A lone tryptophan lay near one end of the site on curlin, an amyloid fibre protein from Pseudomonadaceae. The starting design, a 77-residue minibinder, laid a helix across this face and paired two of its strands with the target's last two.

Target sequence: MNSLIRRVLPPPMLLLLGLNLAQQPAAAADLMNNFDLLQGADLVEAQVGPGSLAWVEQHGDQHQAQINQQGEALRALIVQRDAGNQALINQQGVDLLASIVQQGYGNQASIDQLGAHNRAHIEQHGAINNARIEQSGQGLNSSITQHTTGQNVLVRQYQ

Starting binder: SADLSGLSPKELKEYKELMKEVEDFRKEMKEEAKKEDDPNAISITNYPPNFVIISPEQAKGKKKVRVVILPPGQEED

The predicted pose of the binder on its target:
Amino acid sequence: MNSLIRRVLPPPMLLLLGLNLAQQPAAAADLMNNFDLLQGADLVEAQVGPGSLAWVEQHGDQHQAQINQQGEALRALIVQRDAGNQALINQQGVDLLASIVQQGYGNQASIDQLGAHNRAHIEQHGAINNARIEQSGQGLNSSITQHTTGQNVLVRQYQ
Amino acid sequence: SADLSGLSPKELKEYKELMKEVEDFRKEMKEEAKKEDDPNAISITNYPPNFVIISPEQAKGKKKVRVVILPPGQEED
């Protein structure tokens, strides 16, 4: 049984300034197990200001979760249950809320937000479902809820 | 269930506030979809095709887009 809840912390600003070179470690393709107590040089690319939060809660095995945030007041939540679910949240801007909740097997979800005051939620119950929300603009709200097997949903909100 | 024993009091507060914010948004979208007269919203329920796409043109001018896919014969409650 694997249960993990972890606040994903950005690197300290002084550490970034102290490197003097714009060299960043590549954290792409790392498995979720690398989110436990990451600080310093083991970085997910993030430059976030006050009010930003990233939380991942995993129950079960072989889940993958990644949260990338750039901006202020960015809130992201990933909750995964059972096995083999994949989730990705990308947020760039100000005052953005994104959540992915997956229960079942082999579901894939992604949220990509650009702008301000946007909210997105994906909820999947079943197997091998795929869901994606893309938001670019201000004041946009989208949600996808799937209770199926093998269903694909794409929502693109541009303003 | 979540194992919260390793969180500081501040982290626990932040976690609970985020969970509440997410739940409030989820409920807001569900309740607003019941208002069929909202010109700023698109709501699709029980759409049966294997692939649902809401394009930028379809969503233009809409602040809210909600897609719910349920098993056959089931209603959202």
């Amino acid at each position: 049984m694997n249960s993990l809840i972890r606040r994903v912390l950005p690197p300290p600003m002084l550490l970034l300034l102290g490197l003097n070179l714009a060299q960043q470690p590549a954290a792409a393709a790392d498995l979720m197990n690398n989110f436990d107590l990451l600080q310093g040089a083991d970085l997910v690319e993030a430059q976030v200001g006050p009010g930003s939060l990233a939380w991942v809660e995993q129950h079960g095995d072989q889940h993958q979760a990644q949260i990338n945030q750039q901006g202020e007041a960015l809130r992201a939540l990933i909750v995964q249950r059972d096995a083999g679910n994949q989730a990705l949240i990308n947020q760039q801007g100000v005052d953005l809320l994104a959540s992915i909740v997956q229960q079942g097997y082999g579901n894939q979800a992604s949220i990509d937000q650009l702008g301000a005051h946007n909210r997105a939620h994906i909820e999947q119950h079943g197997a091998i479902n795929n869901a994606r929300i893309e938001q670019s603009g201000q004041g946009l709200n989208s949600s996808i809820t799937q209770h199926t097997t093998g269903q694909n949903v794409l929502v693109r909100q541009y303003q | 269930s979540a194992d919260l024993s390793g969180l500081s009091p501040k982290e626990l507060k932040e976690y609970k506030e985020l969970m509440k914010e997410v739940e409030d948004f989820r409920k807001e979208m569900k309740e607003e979809a019941k208002k069929e007269d909202d010109p700023n919203a698109i709501s699709i329920t029980n759409y049966p095709p294997n692939f649902v796409i809401i394009s930028p043109e379809q969503a233009k001018g809409k602040k809210k887009v909600r897609v719910v896919i349920l098993p056959p014969g089931q209603e959202e409650d």

All structures and outcomes here were computed rather than measured, and real binding may differ. Each candidate made substitutions in the reference, the best binder up to that point.

The first candidate had glutamine in place of Phe51, a strand residue that rested on the target's Asn152. It was flagged as probably tighter in predicted binding than the starting design, and became the reference. Glutamine kept the contact, and binder Pro48 settled against target Thr148 and Gln151. An amide may suit a polar neighbour better than a phenyl ring does.

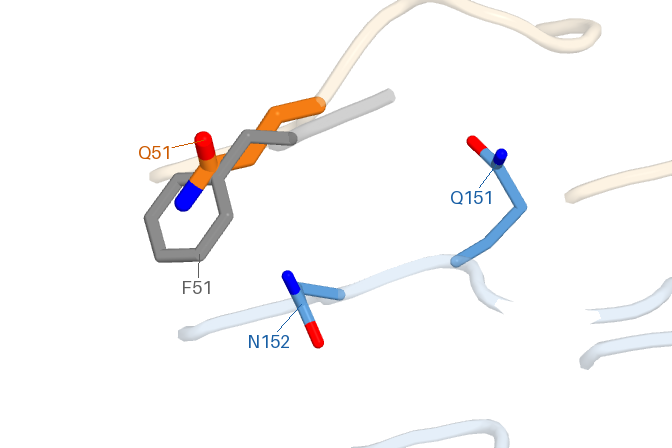
Glutamine (orange) in place of Phe51 (gray), beside target Gln151 and Asn152 (blue). Dashes in these pictures mark polar contacts in a single prediction; only those that persist from model to model count as bonds in the text.

Next came valine in place of Ala2, which grazed the target, and glycine in place of Phe25, whose ring reached from the helix to target Leu97, Arg119, Ala120, His121 and Asn141. This variant was predicted to engage far less strongly than the reference. Val2 met target Glu57 and His59, but Gly25 only brushed His121. Glycine plausibly left a cavity and loosened the helix, although neither substitution was tested alone.

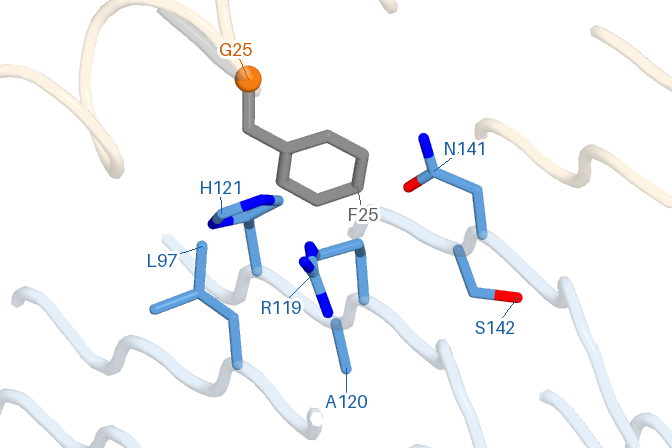
Glycine in place of Phe25, with target Leu97, Arg119 and His121.

Leucine in place of Phe25 was paired with leucine in place of Val65, a strand residue lying against target Val155 and Gln157. The modelled interface was far worse than that of the reference. Leu65 kept valine's contacts, whereas Leu25 fell short of target His121 and Asn141, which suggested that the missing ring mattered.

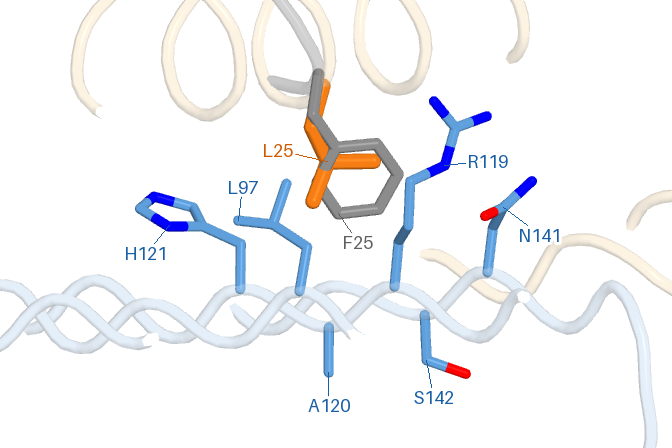
Leucine in place of Phe25, with target Leu97, His121 and Asn141.

Serine in place of Lys63 came with asparagine in place of Lys64. Lys63 had hydrogen-bonded to target Gln138 and Asn141, while Lys64 made only glancing contact. Predicted binding trailed that of the reference by a wide margin. Both new residues bonded to Asn141, but the link to the Gln138 backbone vanished and the binder shifted. Serine was perhaps too short to span that gap.

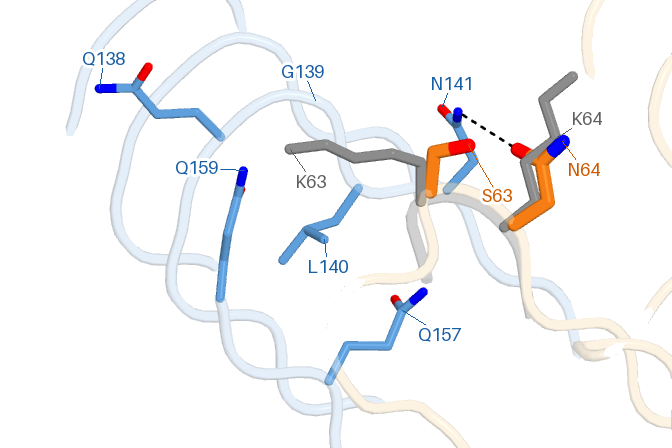
Serine and asparagine in place of Lys63 and Lys64, with target Gln138 and Asn141.

Another candidate had valine in place of Pro56, a loop residue against target Arg156 and Tyr158, and isoleucine in place of Val67, which paired with target Ser143 and Thr145 and touched Val153. Carrying both, the binder was expected to be far weaker than the reference. It moved on the target: Val56 formed backbone bonds to target Leu154 and Arg156, and Ile67 had no lasting contact. A freer loop or a bulkier strand residue may have upset the pairing.

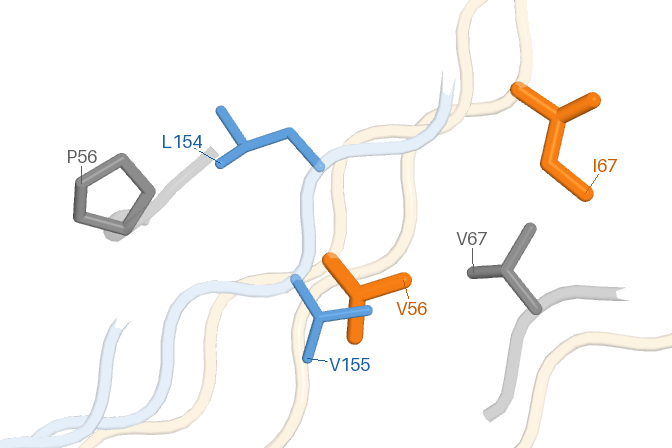
Valine and isoleucine in place of Pro56 and Val67, with target Leu154 and Val155 and the old binder overlaid on the new pose.

Methionine in place of Phe25, the ring on the target's sheet, was combined with methionine in place of Lys64, which skimmed target Asn141. The pair was flagged in the prediction as looser than the reference. Met64 leaned on Asn141, but Met25 did not reach it, and binder Glu28 lost its salt bridge to target Arg119. A flexible chain probably filled the ring's space imperfectly.

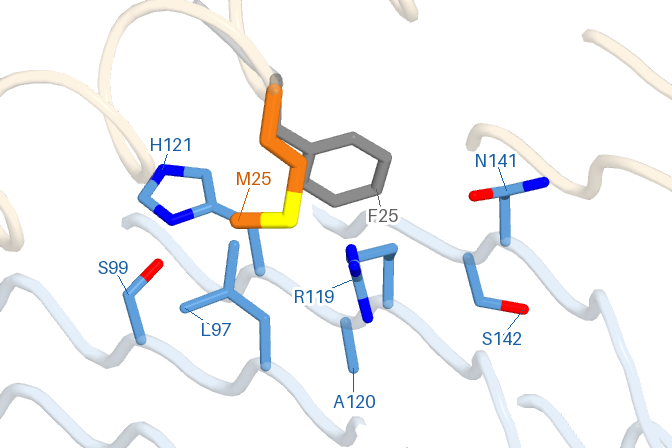
Methionine in place of Phe25, with target Leu97, Arg119, His121 and Asn141.

Tyrosine in place of Ser1, which hydrogen-bonded to target Arg81, accompanied alanine in place of Val67, the neighbour of target Val153. As modelled, this variant engaged less strongly than the reference. Tyr1 lost the hydrogen bond, and Ala67 kept its backbone pairing but no longer reached Val153. Either loss could have been responsible.

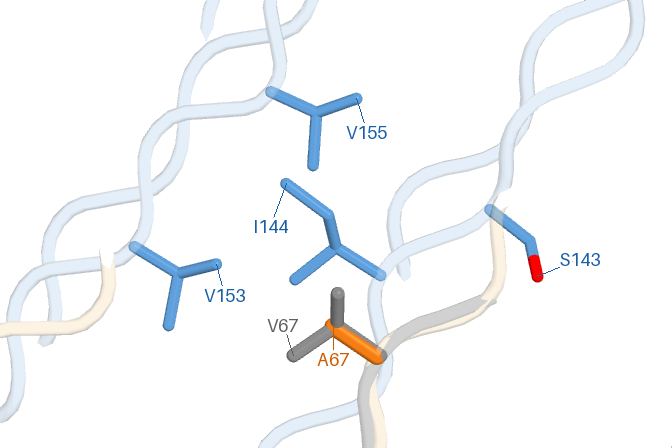
Alanine in place of Val67, with target Ser143, Val153 and Val155.

A single substitution put tyrosine in place of Glu28, the helix residue salt-bridged to target Arg119. The computed interface was far poorer than that of the reference. Tyr28 merely grazed target Asn141, and the binder shifted, its Glu21 now pairing with Arg119. The arginine seemed to need an acidic partner, which a neutral ring could not supply.

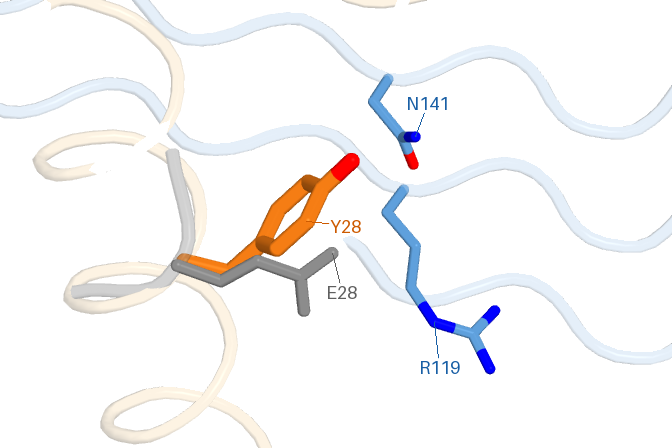
Tyrosine in place of Glu28, with target Arg119 and Asn141.

Alanine in place of Gly61, a loop residue near target Gln159, came with threonine in place of Leu70, which covered target His147. Predicted binding fell far behind that of the reference. Ala61 made no stable contact, Thr70 hardly reached the histidine, and binder Pro48 lost its packing. Reduced hydrophobic cover or a strained loop might explain this.

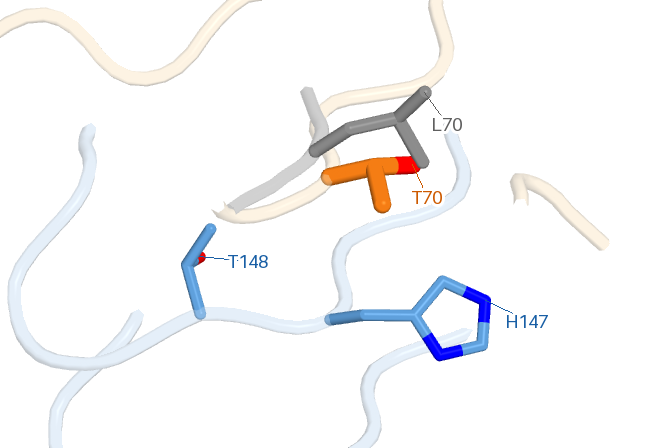
Threonine in place of Leu70, with target His147 and Thr148.

Glycine in place of Asn50 and tyrosine in place of Lys64 changed two residues in light contact, the first with target Gln151 and the second with Asn141 and Gln157. With these, the binder was predicted to be stronger than the reference, and both were carried forward. Gly50 made backbone hydrogen bonds to target Gln151 and Asn152, Tyr64 lay against Asn141, and binder Arg26 bonded to target His121 and Glu123. Glycine's flexibility may have eased strand pairing while the ring added surface.

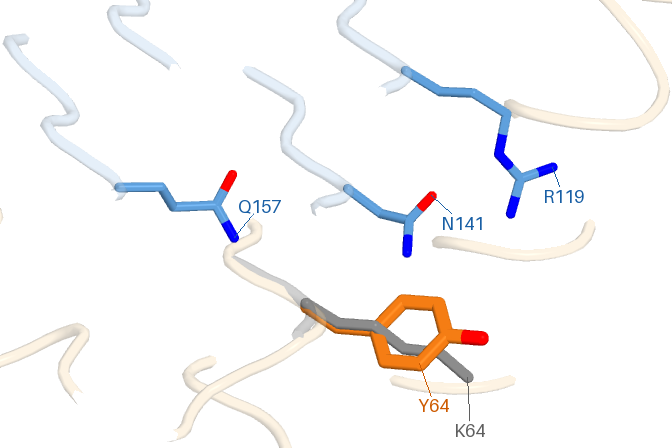
Tyrosine in place of Lys64, with target Arg119, Asn141 and Gln157.

Glutamine in place of Glu21, a helix residue salt-bridged to target Arg75, was joined by histidine in place of Pro56, which sat on target Arg156 and Tyr158. The prediction flagged this candidate as far looser than the reference. Gln21 still touched target Leu97 but lost the bridge, His56 kept only Tyr158, and the binder shifted. Lost charge and lost loop rigidity were both plausible causes.

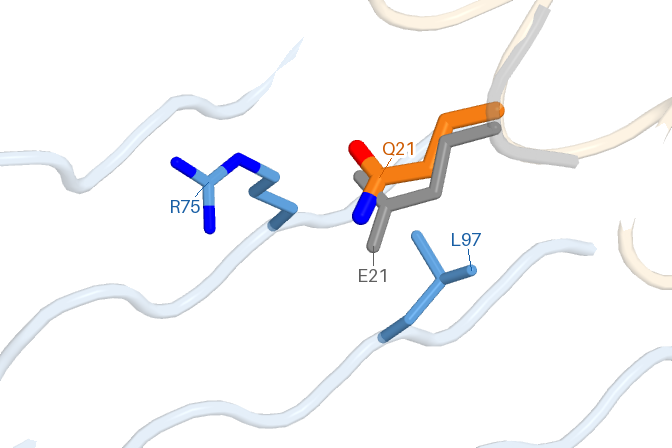
Glutamine in place of Glu21, with target Arg75 and Leu97.

Alanine in place of Glu28, the partner of target Arg119, was tried with valine in place of Pro56, the neighbour of target Tyr158. This variant was expected to engage much less strongly than the reference. Ala28 had no steady contact, and Val56 only skimmed target Leu154 and Arg156. As before, the acid, the proline or both appeared to be needed.

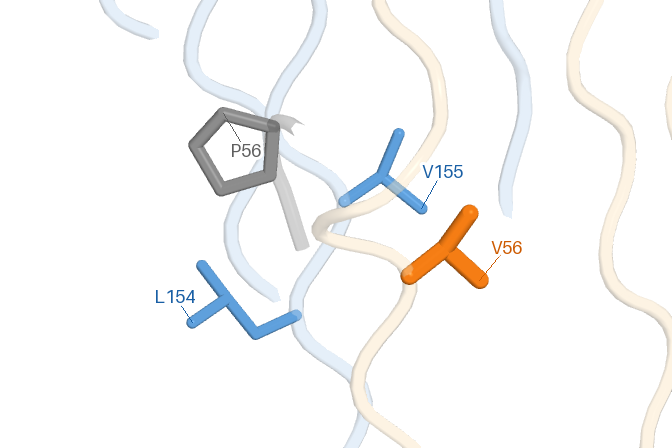
Valine in place of Pro56, with target Leu154 and Val155 and the old binder overlaid on the new pose.

Alanine in place of Glu21 and tyrosine in place of Phe25 altered the acid facing target Arg75 and the ring beside target Leu97. The predicted interface was worse than that of the reference. Ala21 lost the salt bridge. Tyr25 hydrogen-bonded to the target backbone at Arg119 and Ser142 but left Leu97, and the new bonds apparently did not repay these losses.

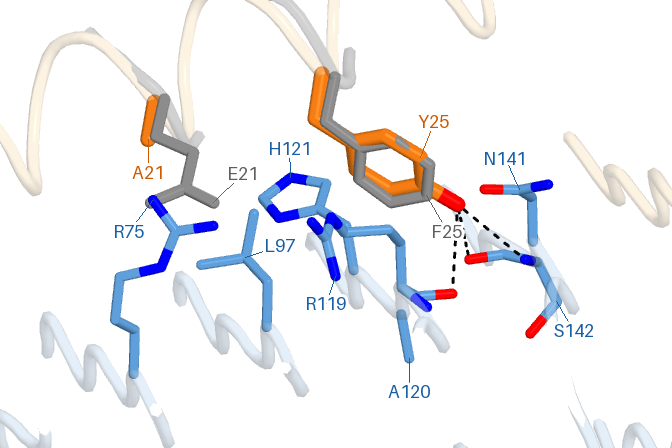
Alanine and tyrosine in place of Glu21 and Phe25, with target Arg75, Leu97, Arg119 and Ser142.

Asparagine in place of Asp3, which had no settled contact, came with asparagine in place of Pro48, which by then only brushed target Gln151. Computed binding surpassed that of the reference, and both loop substitutions were kept. Asn48 rested on Gln151, while Asn3 stayed free. A closer loop fit may have helped, but the contacts explained little.

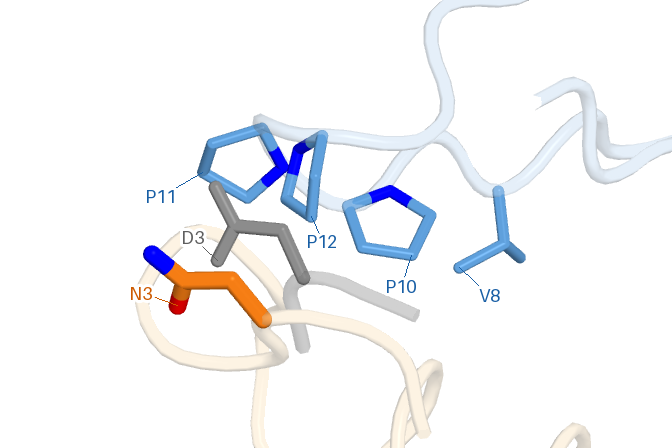
Asparagine in place of Asp3, with target Val8, Pro10, Pro11 and Pro12.

Serine in place of Lys10, a helix residue off the interface, accompanied alanine in place of Val52, which paired with target Asn152 and Leu154 and touched Val153. Carrying these, the binder was predicted to be about as strong as the reference, which was retained. Ser10 remained free and Ala52 kept valine's contacts, suggesting that position 52 worked mainly through its backbone.

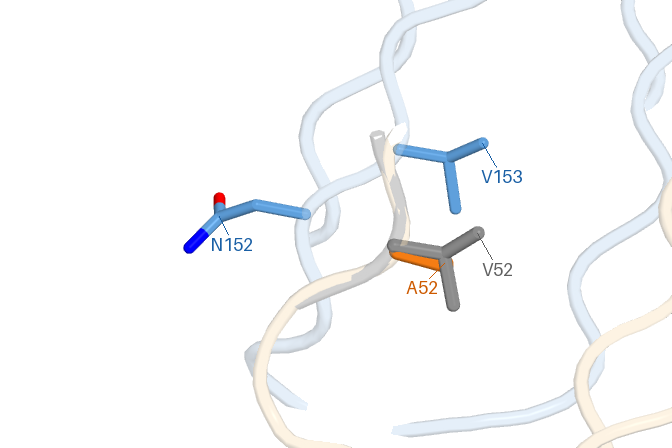
Alanine in place of Val52, with target Asn152 and Val153.

Serine in place of Asn3, which had no regular partner, was combined with phenylalanine in place of Tyr64, which lay on target Asn141. Modelled binding was flagged as probably indistinguishable from that of the reference, and neither was kept. Ser3 grazed the target's N-terminal segment and Phe64 stayed on Asn141, so the tyrosine hydroxyl seemed dispensable.

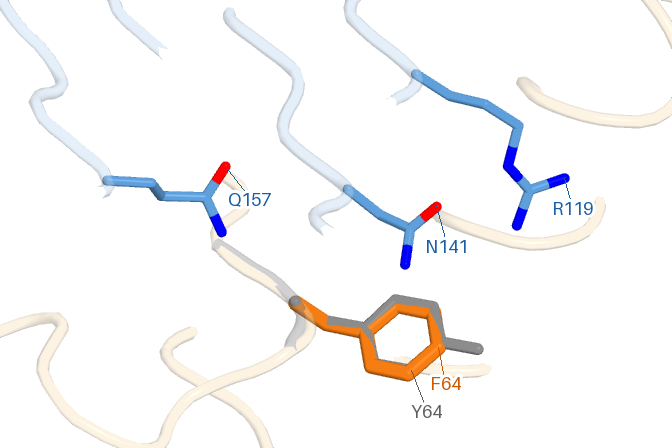
Phenylalanine in place of Tyr64, with target Arg119, Asn141 and Gln157.

The best design overall carried Asn3, Asn48, Gly50, Gln51 and Tyr64. Its interface was modelled with confidence, and its predicted binding was far better than that of the starting design.

Final binder: SANLSGLSPKELKEYKELMKEVEDFRKEMKEEAKKEDDPNAISITNYNPGQVIISPEQAKGKKYVRVVILPPGQEED

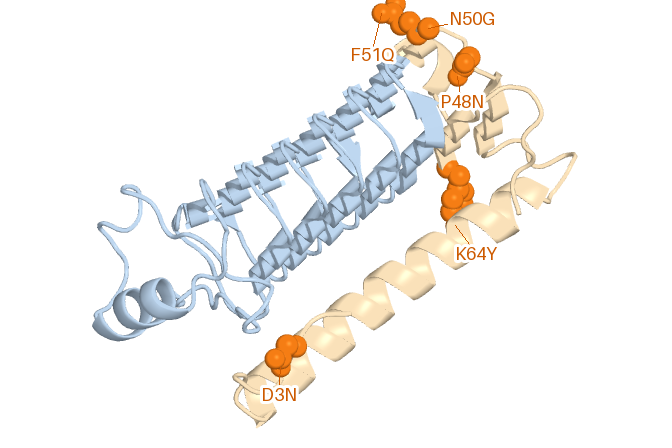
The final complex, with curlin in pale blue, the binder in pale orange and the substituted side chains as orange spheres.

On the binder's helix, the predictions favoured phenylalanine at 25, spanning the target from Leu97 to Asn141, flanked by glutamates at 21 and 28 facing target Arg75 and Arg119. Along the binder's strands, they favoured intact backbone pairing through positions 50 to 54 and 63 to 69, with valine at 67 against target Val153, leucine at 70 over target His147, and proline at 56 and lysine at 63 in the connecting loop. Gains came with amides at binder positions 48 and 51, glycine at 50 and an aromatic ring at 64, while 52 tolerated alanine.

The changes to avoid were neutralising either glutamate, removing the ring at 25, replacing the proline and resizing the side chain at 67. Only positions 28 and 51 were changed alone, so the other preferences were inferred from paired substitutions.